Designing a minibinder against small ribosomal subunit protein bS6

The target is small ribosomal subunit protein bS6 from an unclassified Candidatus Omnitrophota bacterium.

Target sequence: MEKYEGMLIVRPRLSEEDREKITKKIEQLITQEGGKVKNFQLWGERKLAQEIKKEKKGLYYLFHFSAEPQTIDKIRKGCRLEENILRLLIVRM

Starting binder sequence: DEDEEYEEIAERLIERYGSDPEGRVAIMIVVLYAAELGVKDEELIAEFVEAYREGDEEALEELFERLQ

The predicted pose of the binder on its target:
């Protein structure tokens, strides 16, 4: 079990309910594999360097979790399937 | 895997430049900026980190414009 820090970029004009569905999906991907989410924090809205899925801005979240290393690929794959997620970066702590 | 390449770059730059929470976040933001631009050269990304630390987003945008 290792500790990770993730940054998630989502579409900027989502309702609070739609944002919660996204963060809950990621939390469930982590917990289904035996991991634990420590926090999931809205960081802020920022301009993107280039448009992603026709969005010029993204809404950034910072989150922390523990998981087995093999869980990371499942998180990446799950996030790629989500149309409202623009990018994801996960680093070890 | 391209995502993994950027994650490894971010980890190396975090070791080089930043150990506090705000420094780590700044490096992650810069690496995401590089990924959006398709920049894979780690030393060029390090220049982006230095630019961001000195002049925030504006300096980062100016560096990108010089490369095009």
């Amino acid at each position: 079990m290792e500790k990770y820090e993730g940054m998630l970029i989502v579409r900027p004009r989502l309702s609070e309910e739609d944002r919660e569905k996204i963060t809950k999906k990621i939390e469930q991907l982590i917990t289904q594999e035996g991991g634990k989410v420590k926090n999931f924090q809205l960081w802020g809205e920022r301009k993107l360097a280039q448009e992603i899925k026709k969005e010029k801005k993204g809404l950034y979240y910072l989150f922390h979790f523990s998981a087995e290393p093999q869980t990371i690929d499942k998180i990446r794959k799950g996030c790629r399937l989500e149309e409202n997620i623009l990018r994801l970066l996960i680093v070890r702590m | 895997d391209e995502d993994e390449e950027y994650e490894e770059i971010a980890e190396r730059l975090i070791e080089r430049y930043g150990s506090d929470p705000e420094g780590r976040v700044a490096i992650m933001i810069v690496v995401l900026y590089a990924a959006e631009l398709g920049v894979k050269d780690e030393e060029l990304i390090a220049e982006f980190v230095e630019a961001y630390r000195e002049g925030d987003e504006e300096a980062l945008e100016e560096l990108f414009e010089r490369l095009q």

All structures and effects on binding described here are computed, and none has been measured.

Round 1. Y33S shortens a tyrosine in the binder's second helix that rests against target Ala49. The mutation is predicted to be tolerated, with no gain, and the starting design remains the parent sequence. Serine only grazes Ala49, which suggests that the ring's contact matters little in this setting.

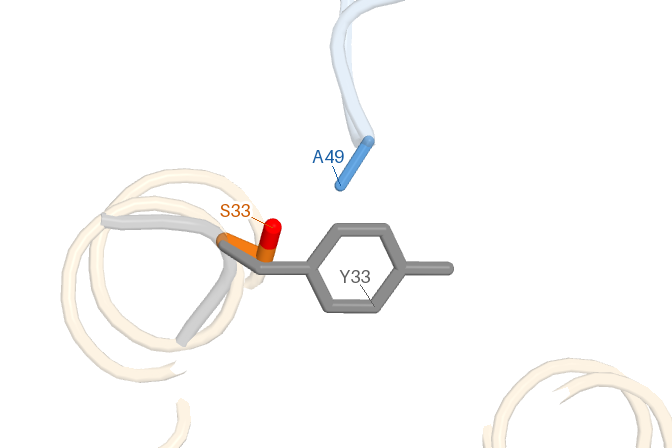
Y33S beside target Ala49, with the old side chain in gray, the new one in orange and the target in blue. The close-ups each come from a single predicted structure, whose polar contacts are dashed; the discussion ignores those that don't recur across predictions.

Round 2. F64K replaces a fourth-helix phenylalanine that has no stable contact with the target. Predicted affinity increases, and this variant becomes the parent sequence. The lysine donates a hydrogen bond to the backbone of target Ala49. Its long, flexible side chain probably helps by carrying a donor to a loop that the nonpolar ring could not engage.

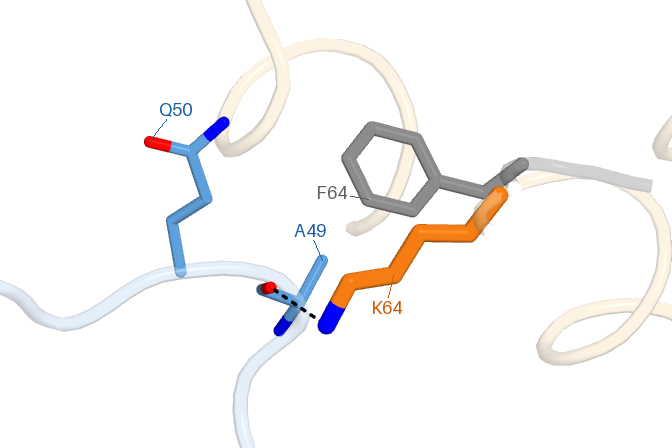
F64K with target Ala49 and Gln50.

Round 3. A35D adds a carboxylate to the second helix, where alanine just brushes target Arg87. The variant ranks level with the parent sequence and is not kept. Aspartate forms a salt bridge with Arg87, but binder Leu32 stops packing against that arginine, so one interaction may simply replace another.

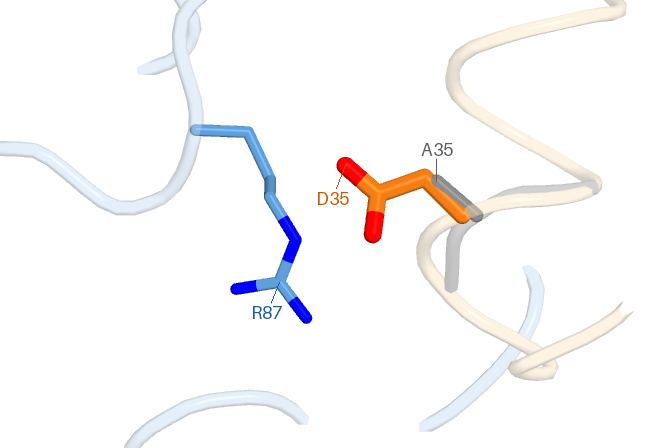
A35D with target Arg87.

Round 4. D3E lengthens a first-helix acid paired with target Arg80, while V39S and E65R alter residues with no lasting target contact. The combination ranks lower and is discarded. Glu3 keeps the salt bridge, and Ser39 and Arg65 remain unengaged. Binder Leu32 loses its packing against target Ile9 and Arg87, a possible cost that cannot be traced to any one mutation.

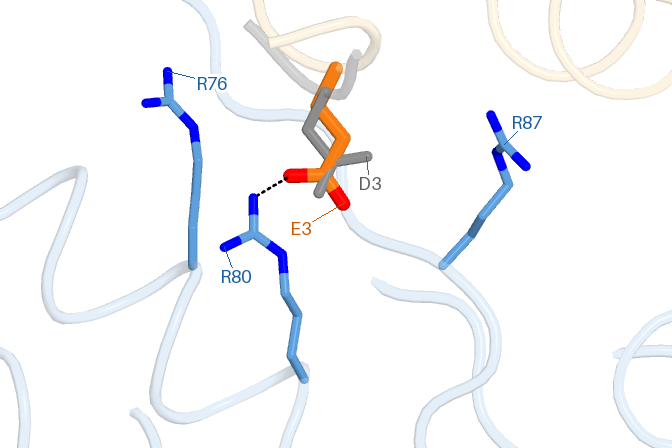
D3E with target Arg76, Arg80 and Arg87.

Round 5. P21L and E65R change positions without a steady partner. E36Q neutralizes a second-helix glutamate that lies against target Leu48, Ala49 and Ile52 and hydrogen bonds to the Ala49 backbone. The set is predicted to be advantageous, and all three mutations enter the parent sequence. Gln36 preserves those contacts and adds a hydrogen bond to the backbone of target Gln50. Leu21 lightly touches target Glu5, Trp43 and Leu62, while Arg65 stays free. An amide plausibly suits this partly nonpolar loop better than a charge, although the credit belongs to the group.

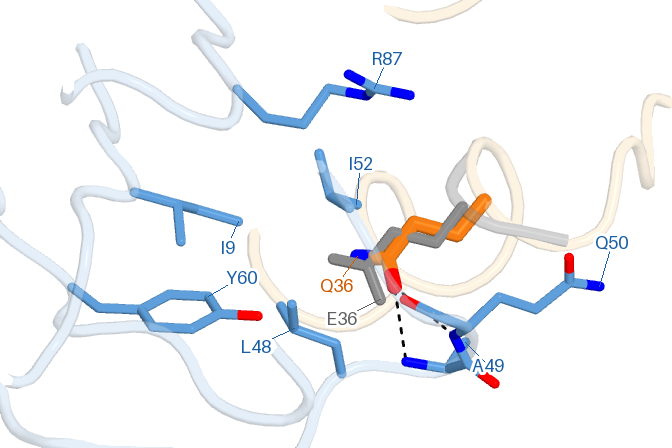
E36Q with target Leu48, Ala49, Gln50, Ile52 and nearby residues.

Round 6. Y33S again removes the ring that leans on target Ala49, now from the updated parent sequence. The mutation is predicted to be damaging and is dropped. Serine once more makes only glancing contact, and binder Asp1 loses its salt bridge to target Arg80. The local contacts do not explain the difference from round 1, but the ring's value appears to depend on the surrounding sequence.

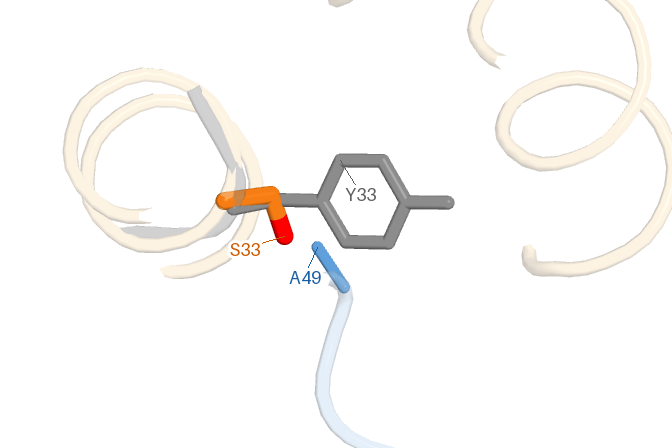
Y33S with target Ala49.

Round 7. D3E extends the partner of target Arg80, A35D replaces a now unengaged alanine, and Y52K removes a third-helix tyrosine that packs against and hydrogen bonds to target Arg46. Predicted affinity decreases, so the parent sequence stands. Glu3 and Asp35 pair with target Arg80 and Arg87, respectively. Lys52, however, brings a positive charge close to Arg46, which loses its salt bridge to binder Glu57. Repulsion there is a plausible cause.

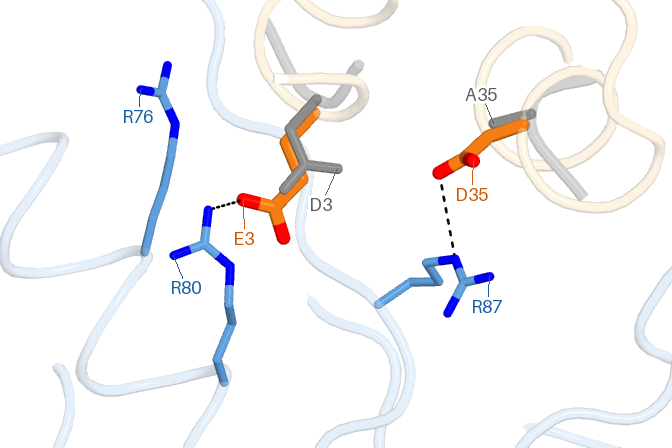
D3E and A35D with target Arg76, Arg80 and Arg87.

Round 8. A35D is combined with A51L and E54A in the third helix. None of the original residues holds a steady target contact. Together they are predicted to destabilize the complex and are rejected. Asp35 hardly reaches target Arg87, and the other new residues stay unengaged. Binder Gln36 loses its bond to the target Gln50 backbone, and binder Glu4 and Glu57 lose packing, hinting at an indirect disturbance.

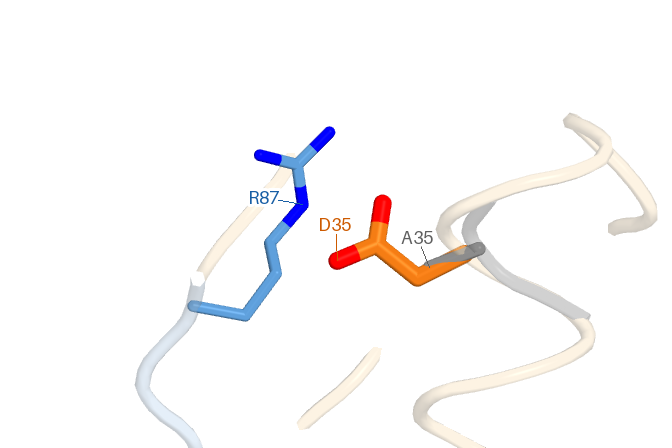
A35D with target Arg87.

Round 9. D3E again lengthens the acid facing target Arg80, and I27V trims a residue without a target partner. E57Y replaces a fourth-helix glutamate that packs and ion-pairs with target Arg46 and hydrogen bonds to the target Lys47 backbone. The ranking is essentially unchanged, as is the parent sequence. Glu3 keeps its pairing and Val27 stays free. Tyr57 retains the backbone bond and lies along both basic side chains, which may offset the lost salt bridge.

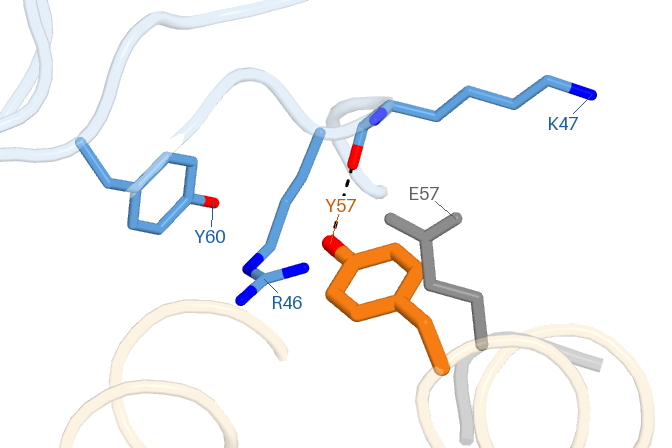
E57Y with target Arg46, Lys47 and Tyr60.

Round 10. Y52K alone removes the tyrosine's packing and hydrogen bond with target Arg46. It ranks lower and is set aside. Lysine again sits near the like-charged arginine, binder Glu57 stops packing there, and binder Lys64 loses its bond to target Ala49. Trading a supporting ring for a repelling charge probably accounts for this, and may account for much of round 7.

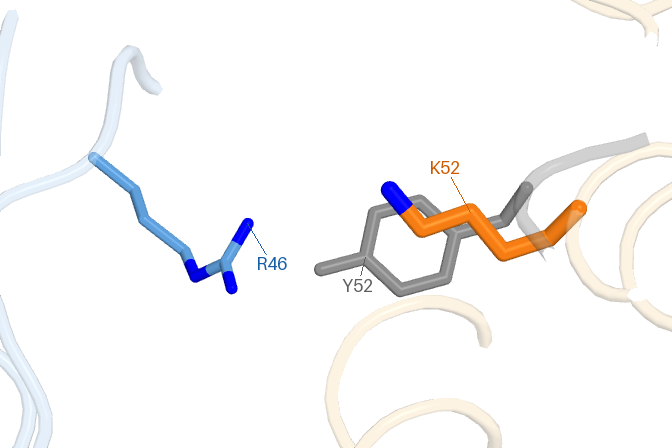
Y52K with target Arg46.

Round 11. M28G strips away a second-helix side chain nestled among target Glu5, Gly6, Met7, Leu89 and Val91. Y33E replaces the ring on target Ala49, and E57N alters the partner of target Arg46 and Lys47. Predicted affinity decreases sharply, and the variant is abandoned. Gly28 scarcely touches Met7 and Asn57 disengages, although Glu33 gains a salt bridge to Arg46. Glycine leaves a hollow over the target's sheet and tends to weaken helices, making it a likely contributor, though it is not tested alone.

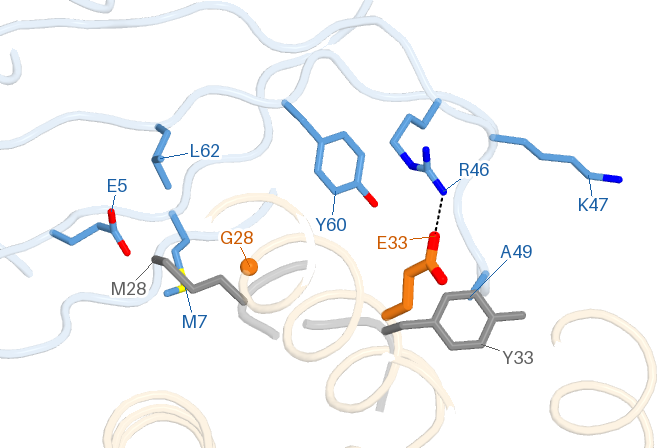
M28G and Y33E with target Glu5, Met7, Arg46, Ala49 and neighboring residues.

Round 12. A35D returns by itself, replacing an alanine with no stable contact. It is predicted to be tolerated without benefit and is not adopted. The salt bridge to target Arg87 forms, while binder Gln36 loses its bond to the target Gln50 backbone. As in round 3, the new ion pair seems to come at a neighbor's expense.

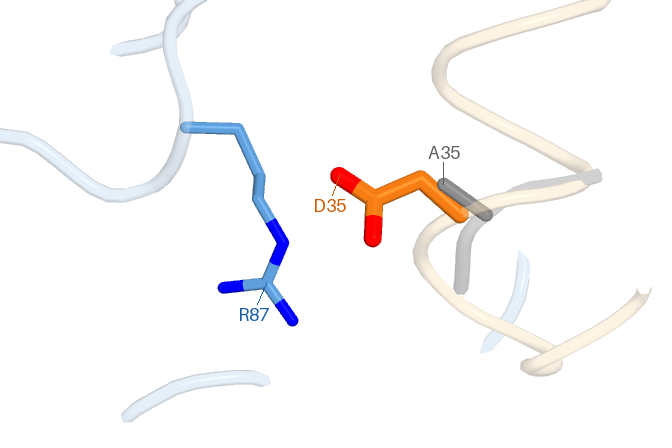
A35D with target Arg87.

Round 13. D1H changes the terminal acid paired with target Arg80. Q36E restores a charge at the position bonded to the backbone of target Ala49 and Gln50, and L37F enlarges a leucine resting on those same residues. The trio is predicted to be damaging and is not retained. His1 has no partner, while Phe37 packs much as leucine does. Glu36 pairs with target Arg87 but gives up target Leu48 and the Ala49 bond, which binder Lys64 also loses. A weaker hold on this loop may contribute.

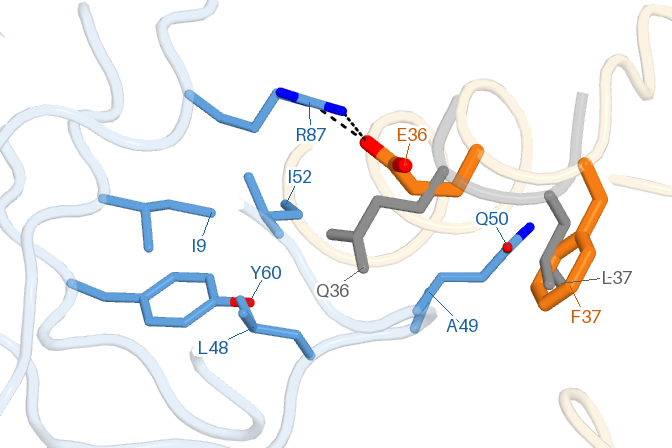
Q36E and L37F with target Leu48, Ala49, Gln50, Arg87 and nearby residues.

Round 14. Q36F puts a ring in place of the amide that contacts target Leu48, Ala49, Gln50 and Ile52. Predicted affinity holds steady, and the parent sequence keeps glutamine. Phenylalanine packs against target Ile9, Leu48, Ile52 and Arg87, and a backbone hydrogen bond with Gln50 is present. Broader nonpolar contact apparently compensates for losing the Ala49 bond.

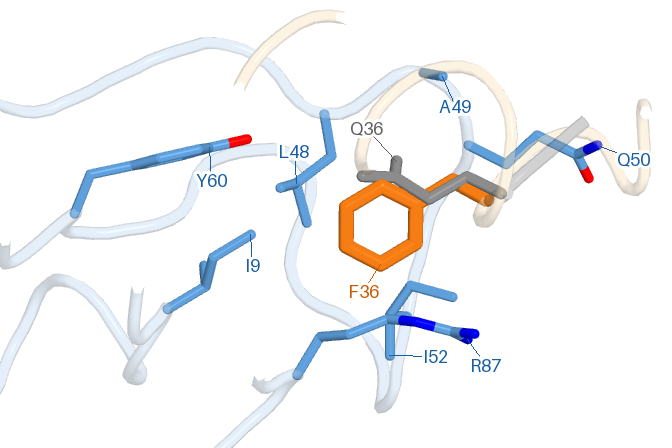
Q36F with target Ile9, Leu48, Gln50, Ile52, Arg87 and their neighbors.

Round 15. E11F replaces a first-helix glutamate that packs on target Val91 and Arg92 and bonds to the latter's backbone. I29W enlarges a residue touching target Met7, Arg46 and Tyr60, and Y52E swaps the tyrosine beside Arg46 for an acid. The variant ranks lower and goes no further. Phe11 keeps the packing without the hydrogen bond, Trp29 bonds to Tyr60 but leaves Met7, and Glu52 forms a salt bridge with Arg46. The new polar contacts seem not to repay the losses, but individual effects cannot be separated.

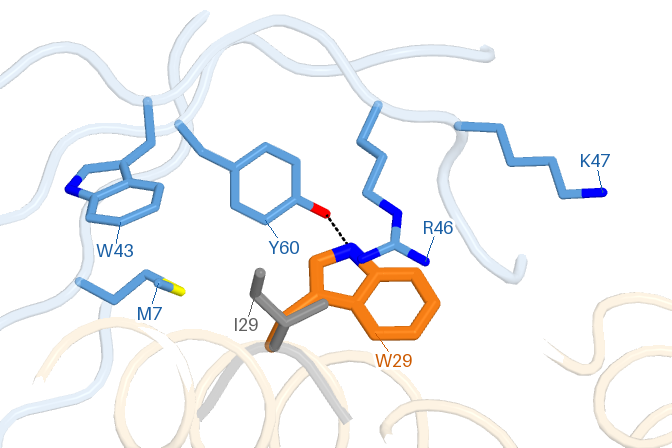
I29W with target Met7, Trp43, Arg46, Lys47 and Tyr60.

Round 16. K64P removes the lysine that hydrogen bonds to the target Ala49 backbone. The mutation is predicted to destabilize the complex, so lysine stays. Proline makes no steady contact and may also distort the fourth helix. With round 2, this supports the value of a donor here.

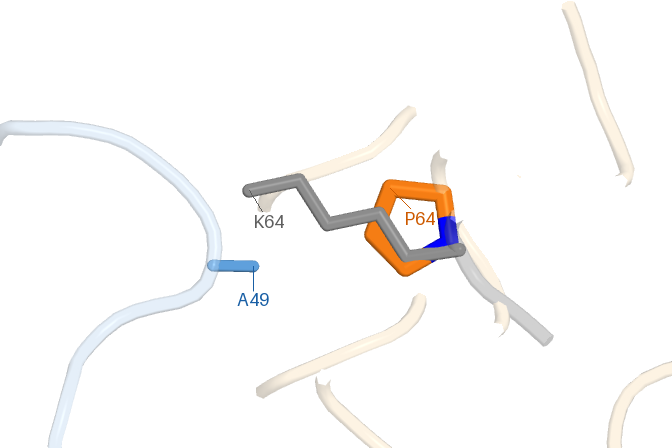
K64P with target Ala49.

Round 17. D3E, Y33A and E57Y alter the binder residues facing target Arg80, Ala49 and the Arg46–Lys47 pair, respectively. Predicted affinity decreases, and the parent sequence is kept. Glu3 holds its salt bridge, Ala33 only skims Ala49, and Tyr57 retains just its packing on Lys47. Because D3E and E57Y are tolerated in round 9, suspicion falls on losing the Tyr33 ring, consistent with round 6.

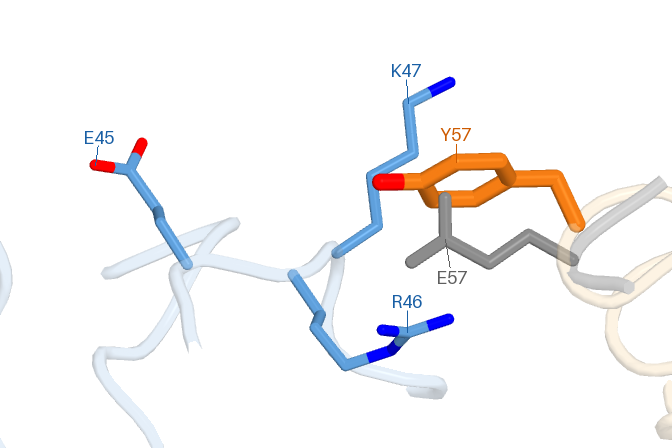
E57Y with target Glu45, Arg46 and Lys47.

Round 18. D3L makes the acid paired with target Arg80 nonpolar. The variant ranks about the same and is not carried forward. Leucine gives up the salt bridge and brushes target Leu88 and Leu89. This ion pair appears dispensable, perhaps because binder Asp1 also engages Arg80.

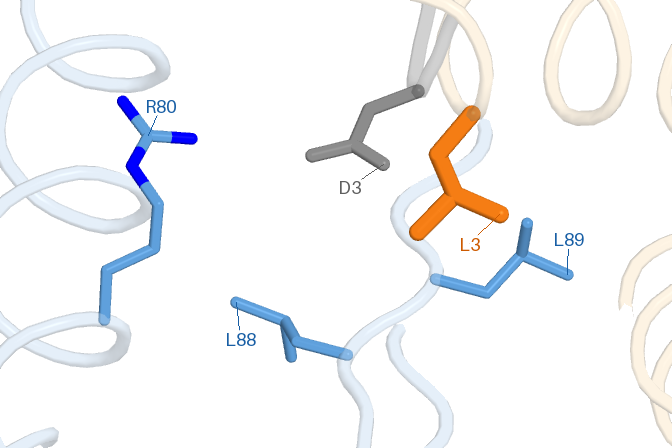
D3L with target Arg80, Leu88 and Leu89.

Round 19. E7D shortens a first-helix acid that pairs with target Arg76, packs on target Leu89 and Ile90, and bonds to the Ile90 backbone. E57Y replaces the partner of target Arg46 and Lys47, and L63I changes an unengaged residue. The set is predicted to be tolerated but no better, leaving the parent sequence in place. Asp7 loses only the Leu89 contact, Tyr57 sits as in round 9, and Ile63 remains free. Preserving both backbone bonds may explain the tolerance.

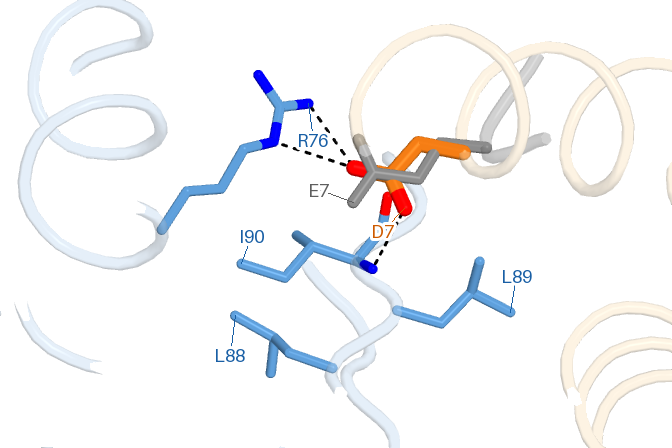
E7D with target Arg76, Leu88, Leu89 and Ile90.

The best design is the parent sequence established in round 5, carrying P21L, E36Q, F64K and E65R. It ranks far higher than the start, and its interface is predicted with confidence.

Final binder sequence: DEDEEYEEIAERLIERYGSDLEGRVAIMIVVLYAAQLGVKDEELIAEFVEAYREGDEEALEELKRRLQ

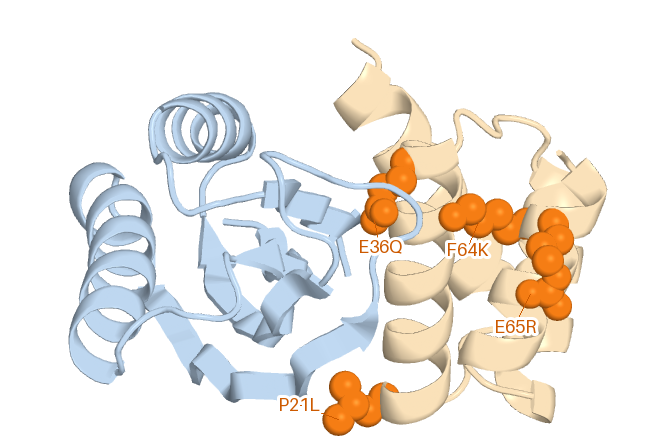
The final complex, with the target in pale blue, the binder in pale orange and the side chains that differ from the start as orange spheres.

The predictions favor a nonpolar second helix laid across the target's sheet. Binder Met28 is central, with Val25, Ile29, Val31 and Leu32 helping to cover target Met7, Ile9, Trp43, Leu62, Leu89 and Val91. At the target loop around Ala49 and Gln50, they favor a long hydrogen-bond donor at binder position 64, an uncharged glutamine or phenylalanine at 36, and the packing of binder Tyr33 and Leu37.

Around this core, binder Tyr52 supports target Arg46, alongside glutamate or tyrosine at binder position 57. Acids at binder positions 7 and 11 bond to the backbone of target Ile90 and Arg92, while the acid at position 3 is replaceable. The predictions argue against lysine at binder position 52, proline at 64, small residues at 33 in the improved design and, less directly, glycine at 28. An added salt bridge to target Arg87 brings no predicted gain, so each new contact should be weighed against those it displaces.